Fitting a helical minibinder to a phosphoribosylpyrophosphate synthetase

How does a helix settle onto a surface where oily side chains sit among charges of both signs and exposed backbone? Covering nonpolar groups is favorable, but every polar group that loses its water needs a new partner. That is the problem facing a 72-residue minibinder against phosphoribosylpyrophosphate synthetase from Mucilaginibacter.

The target sequence, which may be one domain of the enzyme: MTETFILPVDYLGTEHEFKARLERYGYTHRIAVLIDEHTFNFEPDEEGCYRAINTPEQPKAPNVVSINLLRAVAEKLAKLGA

The starting binder: SREAEIRRLIRMGERVIAKARRKIAAGEATRRVNELRVAALISVAILESGIPYRSLAAYRRIFERFSAEADQ

Backbone model:
């Protein structure tokens, strides 16, 4: 079961709006965030912090998007889950 | 039981999501209402995964806050 939404993220003084999709797996979830033309999957850890994960679809995606932007996205997701 | 309380919290979160969706459908799609929908969706997914990062009482307070904020 999936739900789509717009994720607003403040980064370097600008508010970005990324398309995102919540994907449930019964025992966990992922939030797939579209940044430019690449999808990044975020999973929560046991403390509710999100991390971008490597998937077969996006094994080299971190090289095309700033790590600091991915960190900002993860921080926004953690705030919304709080 | 803990499992029963989690199910009650999930239903509460689903009611928050439904309220936000109704406001969006009624033309009240403010950024705040959209963010409340997303926050409630995430909280329900966390509760369903069995890895809640907060006490169950905290989730109840969060959903009560979300519901009240959606009415503003």
């Amino acid at each position: 079961m999936t739900e789509t939404f717009i994720l607003p993220v403040d980064y370097l003084g600008t508010e970005h709006e990324f398309k995102a999709r919540l994907e449930r797996y019964g025992y966990t979830h992922r939030i797939a965030v579209l940044i430019d033309e690449h999808t990044f999957n975020f999973e929560p850890d046991e403390e509710g912090c999100y991390r971008a994960i490597n998937t077969p679809e996006q094994p080299k995606a971190p090289n095309v998007v700033s790590i600091n932007l991915l960190r900002a996205v993860a921080e926004k997701l953690a705030k919304l889950g709080a | 039981s803990r499992e029963a309380e989690i199910r009650r919290l999930i239903r509460m979160g689903e009611r928050v999501i439904a309220k936000a969706r109704r406001k969006i459908a009624a033309g009240e799609a403010t950024r705040r209402v959209n963010e409340l929908r997303v926050a409630a969706l995430i909280s329900v997914a966390i509760l369903e995964s069995g890895i809640p990062y907060r006490s169950l009482a905290a989730y109840r307070r969060i959903f009560e806050r979300f519901s009240a904020e959606a009415d503003q």

All structures and binding effects here are computed, and experiments would be needed to confirm them. Each round alters the incumbent, the best design so far, beginning with the starting binder.

1. What does R31W/R65V do? R31, on the binder's second helix, rests against target P8 and forms a salt bridge with E15, though it lies near the like charge of K76. Binder R65, on the third helix, grazes target A82. The modelled interaction gets much weaker, and no reliable pose emerges. Losing the salt bridge may matter, but this pair cannot separate the two substitutions.

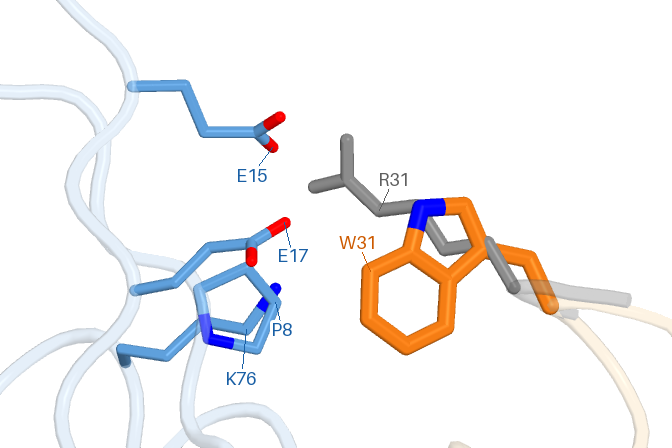
R31W beside target P8, E15, E17 and K76, with the old side chain gray, the new one orange and target residues blue. In every panel, a dashed line is a polar contact in that particular model; a bond that most other predictions lack is treated as absent in the text.

2. How does E35Y fare, replacing a second-helix glutamate that touches target P8 and pairs with K76? The result is a far weaker modelled interaction. The variant cannot be placed with confidence, but a likely cause is that tyrosine has no negative charge to offer the lysine.

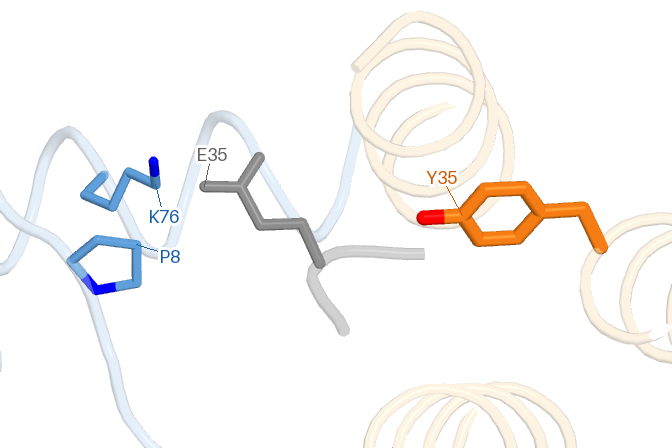
E35Y laid onto the earlier design's pose, with target P8 and K76.

3. What about R54L, in the binder's loop, where arginine lies against target A82? The modelled interaction weakens. Leucine finds no lasting contact, perhaps because reaching the end of the target chain takes a longer side chain with a polar tip.

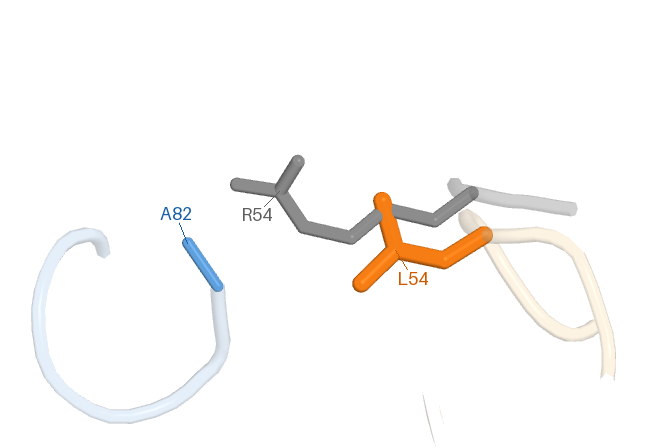
R54L next to target A82.

4. What follows from V44D, at a second-helix valine that only brushes target R24? The modelled interaction gets weaker, and the pose is uncertain. An acid near arginine sounds attractive, but aspartate is a poor helix former and costly to shield from water, either of which could outweigh that attraction.

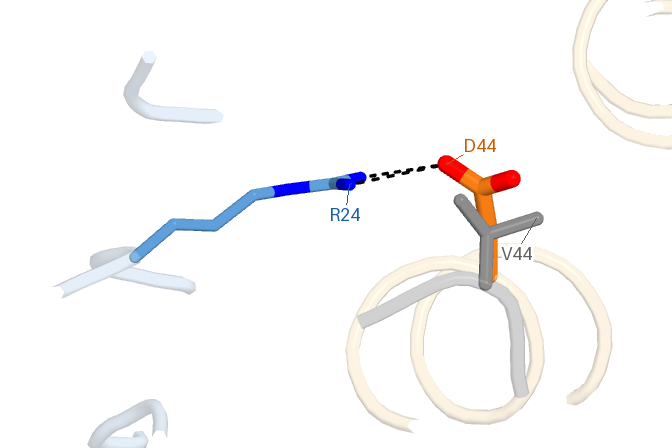
V44D with target R24.

5. How does E35F compare with the glutamate that meets target P8 and K76? It makes the modelled interaction much weaker, with no dependable pose. Rings with and without a hydroxyl fare alike, which suggests the trouble is lost charge, added bulk or both.

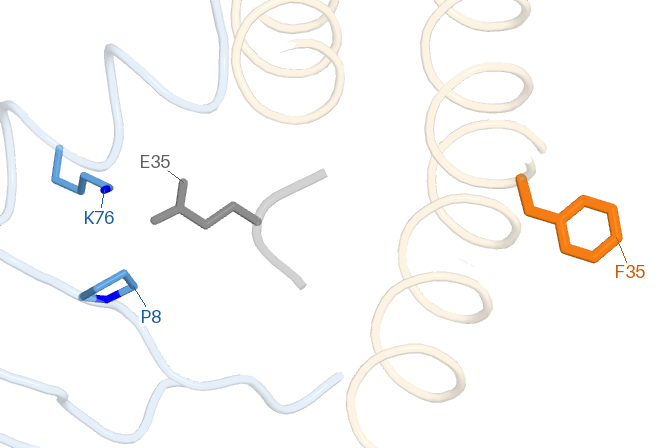
E35F overlaid on the earlier design's pose, near target P8 and K76.

6. What happens with A45N, where a small second-helix alanine nestles against target L22 and H29? The modelled interaction is about the same, so alanine stays. Asparagine leans on target R24 and hydrogen bonds to the backbone of G26. Meanwhile binder I42 shifts from target I31 to L22, and binder R54 leaves target A82, so gains and losses may cancel.

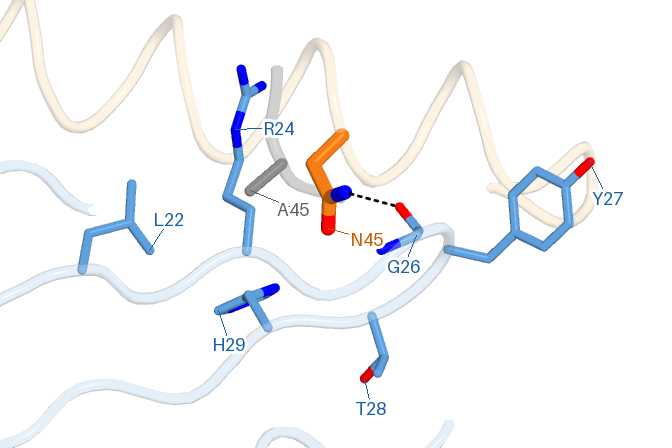
A45N among target L22, R24, G26, Y27, T28 and H29.

7. What if L41A/A45W moves bulk along the second helix? L41 sits against target E3, and A45 against target L22 and H29. Together the substitutions weaken the modelled interaction. The new alanine hardly reaches E3, while tryptophan lies on target R24 and H29. Binder I42 and R54 change contacts as in the previous round. Either lost leucine packing or crowding by the ring could be responsible.

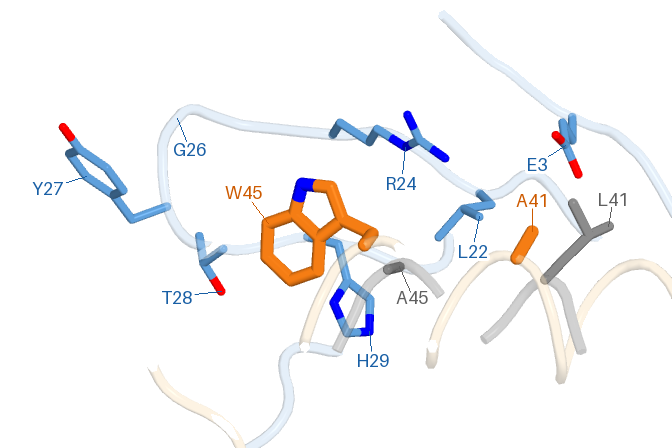
L41A/A45W with target E3, L22, R24, G26, Y27, T28 and H29.

8. What does V38L change, at a second-helix valine resting on target F5? The modelled interaction comes out weaker. Leucine touches target F5 and L80, but binder A45 loses target L22. Its shape may nudge the helix out of its seat.

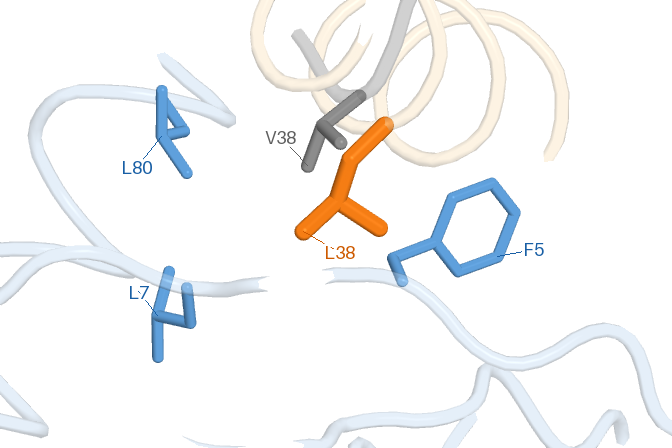
V38L beside target F5, L7 and L80.

9. Where does E48W/Y53H lead? Binder E48, on the second helix, forms a salt bridge with target R24, and Y53 in the binder's loop covers target E46, E47 and G48. The modelled interaction holds level, and neither substitution is kept. Tryptophan lies against R24, while histidine retains E47 and G48. Packing may stand in for the ion pair, though the two substitutions could also offset each other.

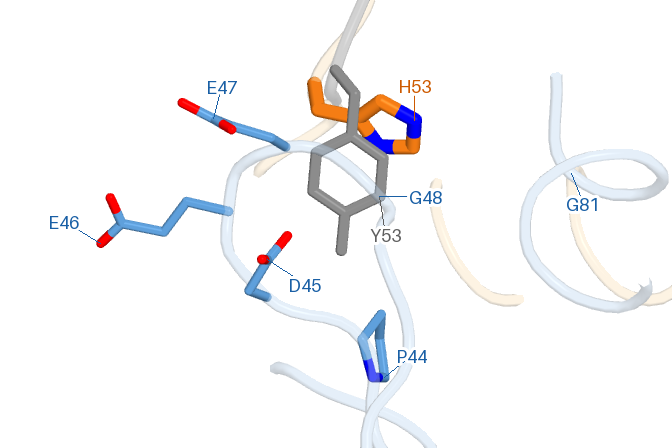
Y53H with target P44, D45, E46, E47, G48 and G81.

10. What comes of R31F, at the arginine that contacts target P8 and E15 close to K76? The modelled interaction weakens sharply, and the binder has no trustworthy placement. Pairing with E15 appears to be worth more than any relief from repulsion by K76.

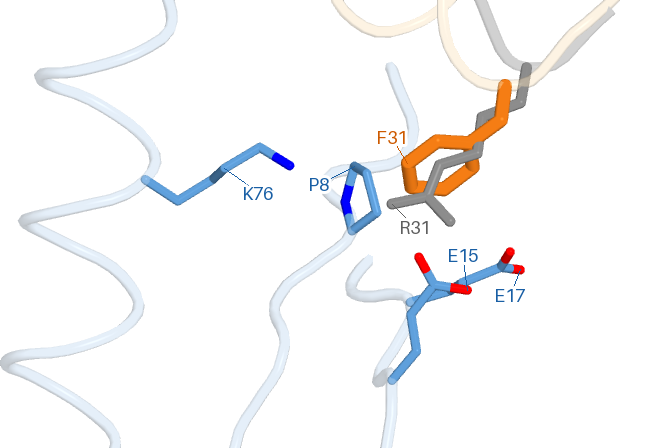
R31F near target P8, E15, E17 and K76.

11. How does A45T perform in place of the alanine touching target L22 and H29? There is little change in the modelled interaction, and the incumbent stands. Threonine keeps both contacts and adds target R24. Binder L41 gains target L22, while binder R54 loses target A82. This position seems to accept a modest side chain without rewarding it.

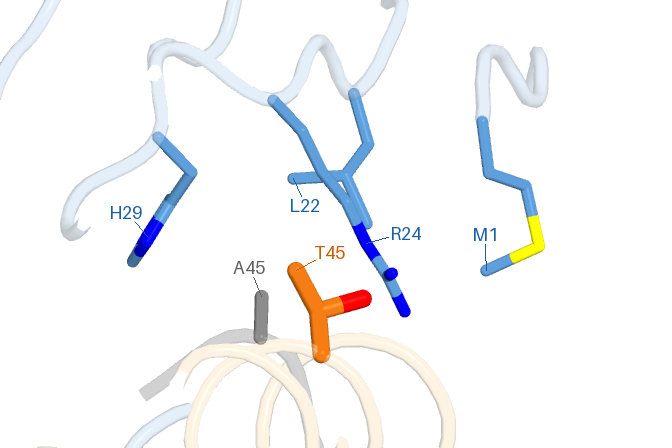
A45T among target M1, L22, R24 and H29.

12. What does I51R/R54K do in the binder's loop, where I51 skims target Y27 and R54 rests on target A82? The modelled interaction gets stronger, making this the new incumbent. R51 has no persistent partner, K54 stays against A82, and binder A45 loses target L22. These contacts do not explain the gain, and neither substitution can be credited alone.

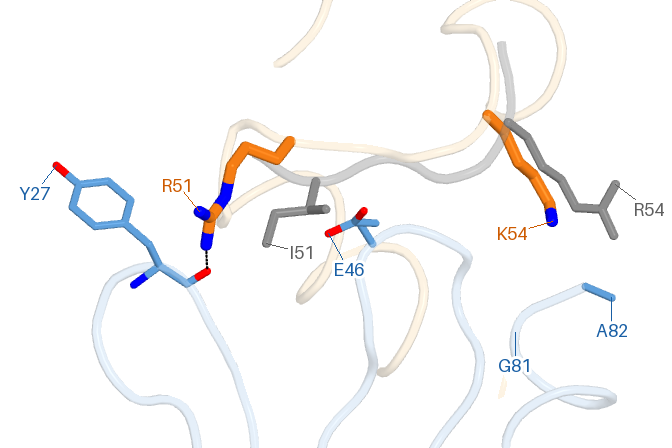
I51R/R54K with target Y27, E46, G81 and A82.

13. What is the effect of V44M, at the valine just within reach of target R24? The modelled interaction is essentially unchanged, and valine is retained. Methionine makes no stable contact, although elsewhere binder R31 gains a salt bridge to target D10 and packing on E15, and binder E35 settles on target P8. Position 44 looks peripheral, accepting another nonpolar residue more readily than aspartate.

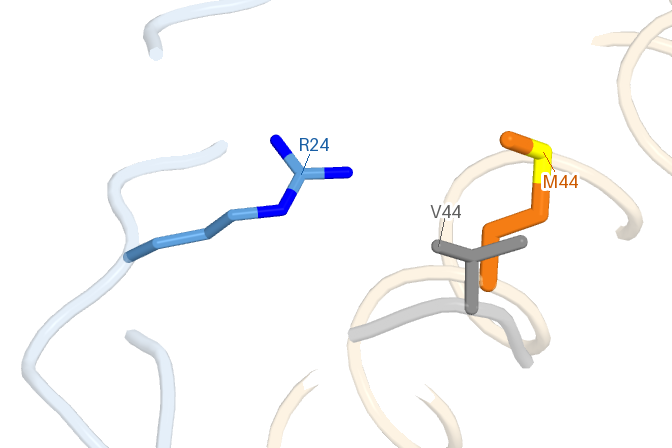
V44M next to target R24.

14. What about R51W/I62V, given that binder R51 has no regular partner and third-helix I62 only grazes target A82? The modelled interaction stays about level, so the pair is set aside. Tryptophan also finds no partner, and valine remains marginal, which may explain the indifference. New contacts elsewhere, including binder I42 with target G81, bring no evident benefit.

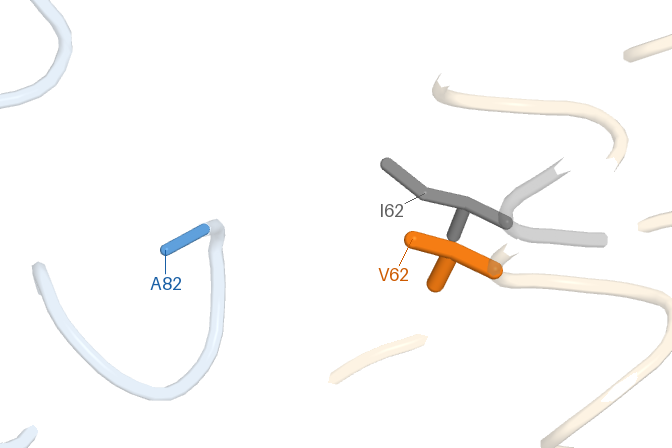
I62V beside target A82.

15. How does R37Y play out? This second-helix arginine forms a salt bridge with target E3 and a hydrogen bond to the backbone of T4. The modelled interaction strengthens, and the substitution joins the incumbent. Tyrosine lies against target F5, while binder R31 adds contacts with target D10 and E15, and binder E35 with target P8. Aromatic packing plausibly repays the lost charge, especially as binder R21 is still available to pair with E3.

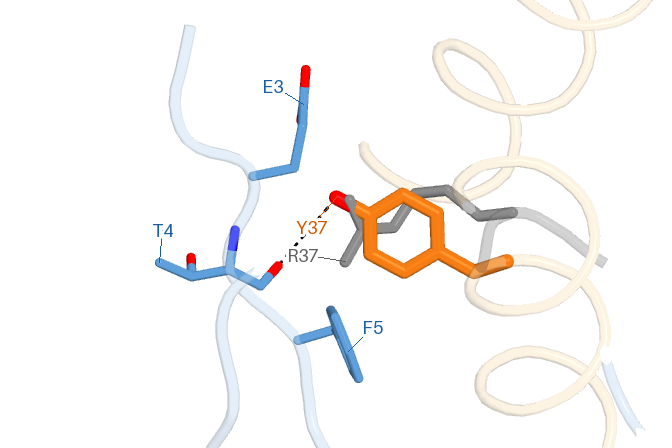
R37Y with target E3, T4 and F5.

16. What does R31W do alone, now that the arginine touches target P8 and forms salt bridges with D10 and E15, still near K76? The modelled interaction becomes far weaker, so arginine stays. Tryptophan covers P8 and E15 but cannot form the ion pairs, and binder E35 loses its packing on target P8 and K76. Although binder N34 and E48 gain contacts, charge pairing seems to be what position 31 needs.

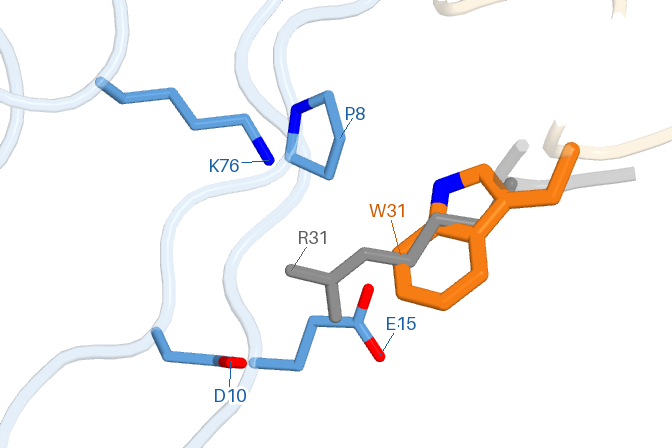
R31W among target P8, D10, E15 and K76.

17. What results from V38I, where valine now touches target F5 and L80? The modelled interaction gets stronger, and isoleucine is carried forward. It keeps both contacts and reaches target L7. Binder N34 gains a hydrogen bond to the backbone of target I6 and binder S49 meets target Y27, while binder E35 loses packing on target K76. Unlike leucine, isoleucine retains valine's branch next to the backbone, so it probably fills extra space without upsetting the fit.

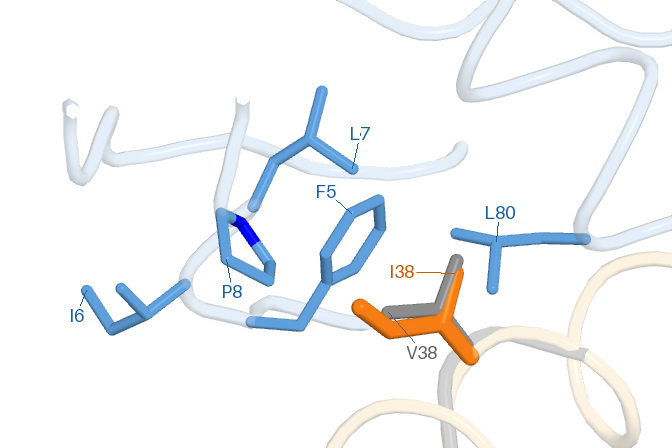
V38I beside target F5, I6, L7, P8 and L80.

The best design overall carries R37Y/V38I/I51R/R54K. Its modelled interaction is much stronger than the starting binder's, and its interface is predicted with confidence.

Its sequence: SREAEIRRLIRMGERVIAKARRKIAAGEATRRVNELYIAALISVAILESGRPYKSLAAYRRIFERFSAEADQ

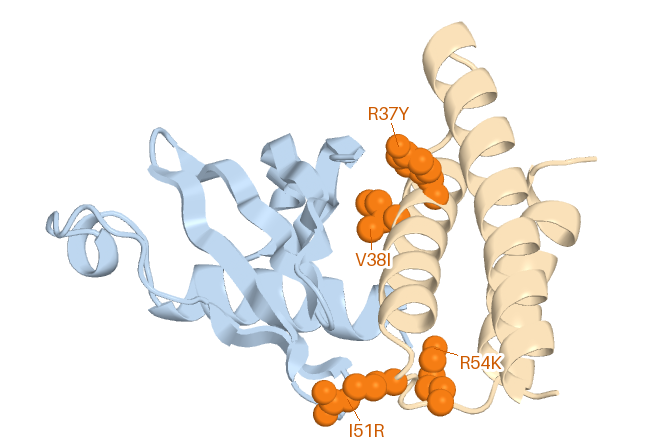
The whole final complex, with the target pale blue, the binder pale orange and side chains that differ from the start as orange spheres.

So what does this target want? The predictions favor an interface carried by the binder's second helix, with a nonpolar center. Binder Y37, I38 and L41 gather around target F5, with an aromatic ring preferred at 37 and isoleucine preferred over valine or leucine at 38. Further along, binder I42 meets target I31, and A45 fits against target L22 and H29, where a small side chain is enough.

Around that center, the predictions favor matched charges, above all binder R31 with target D10 and E15, and binder E35 with target K76. Binder R21 and E48 pair with target E3 and R24 respectively, though E48 appears replaceable. In the binder's loop, Y53 and a long basic residue at 54 hold the end of the target chain at G81 and A82.

The changes to avoid, on these predictions, are aromatic rings at binder positions 31 and 35, which accompany the largest losses, followed by leucine at 38 or 54, aspartate at 44 and the L41A/A45W combination.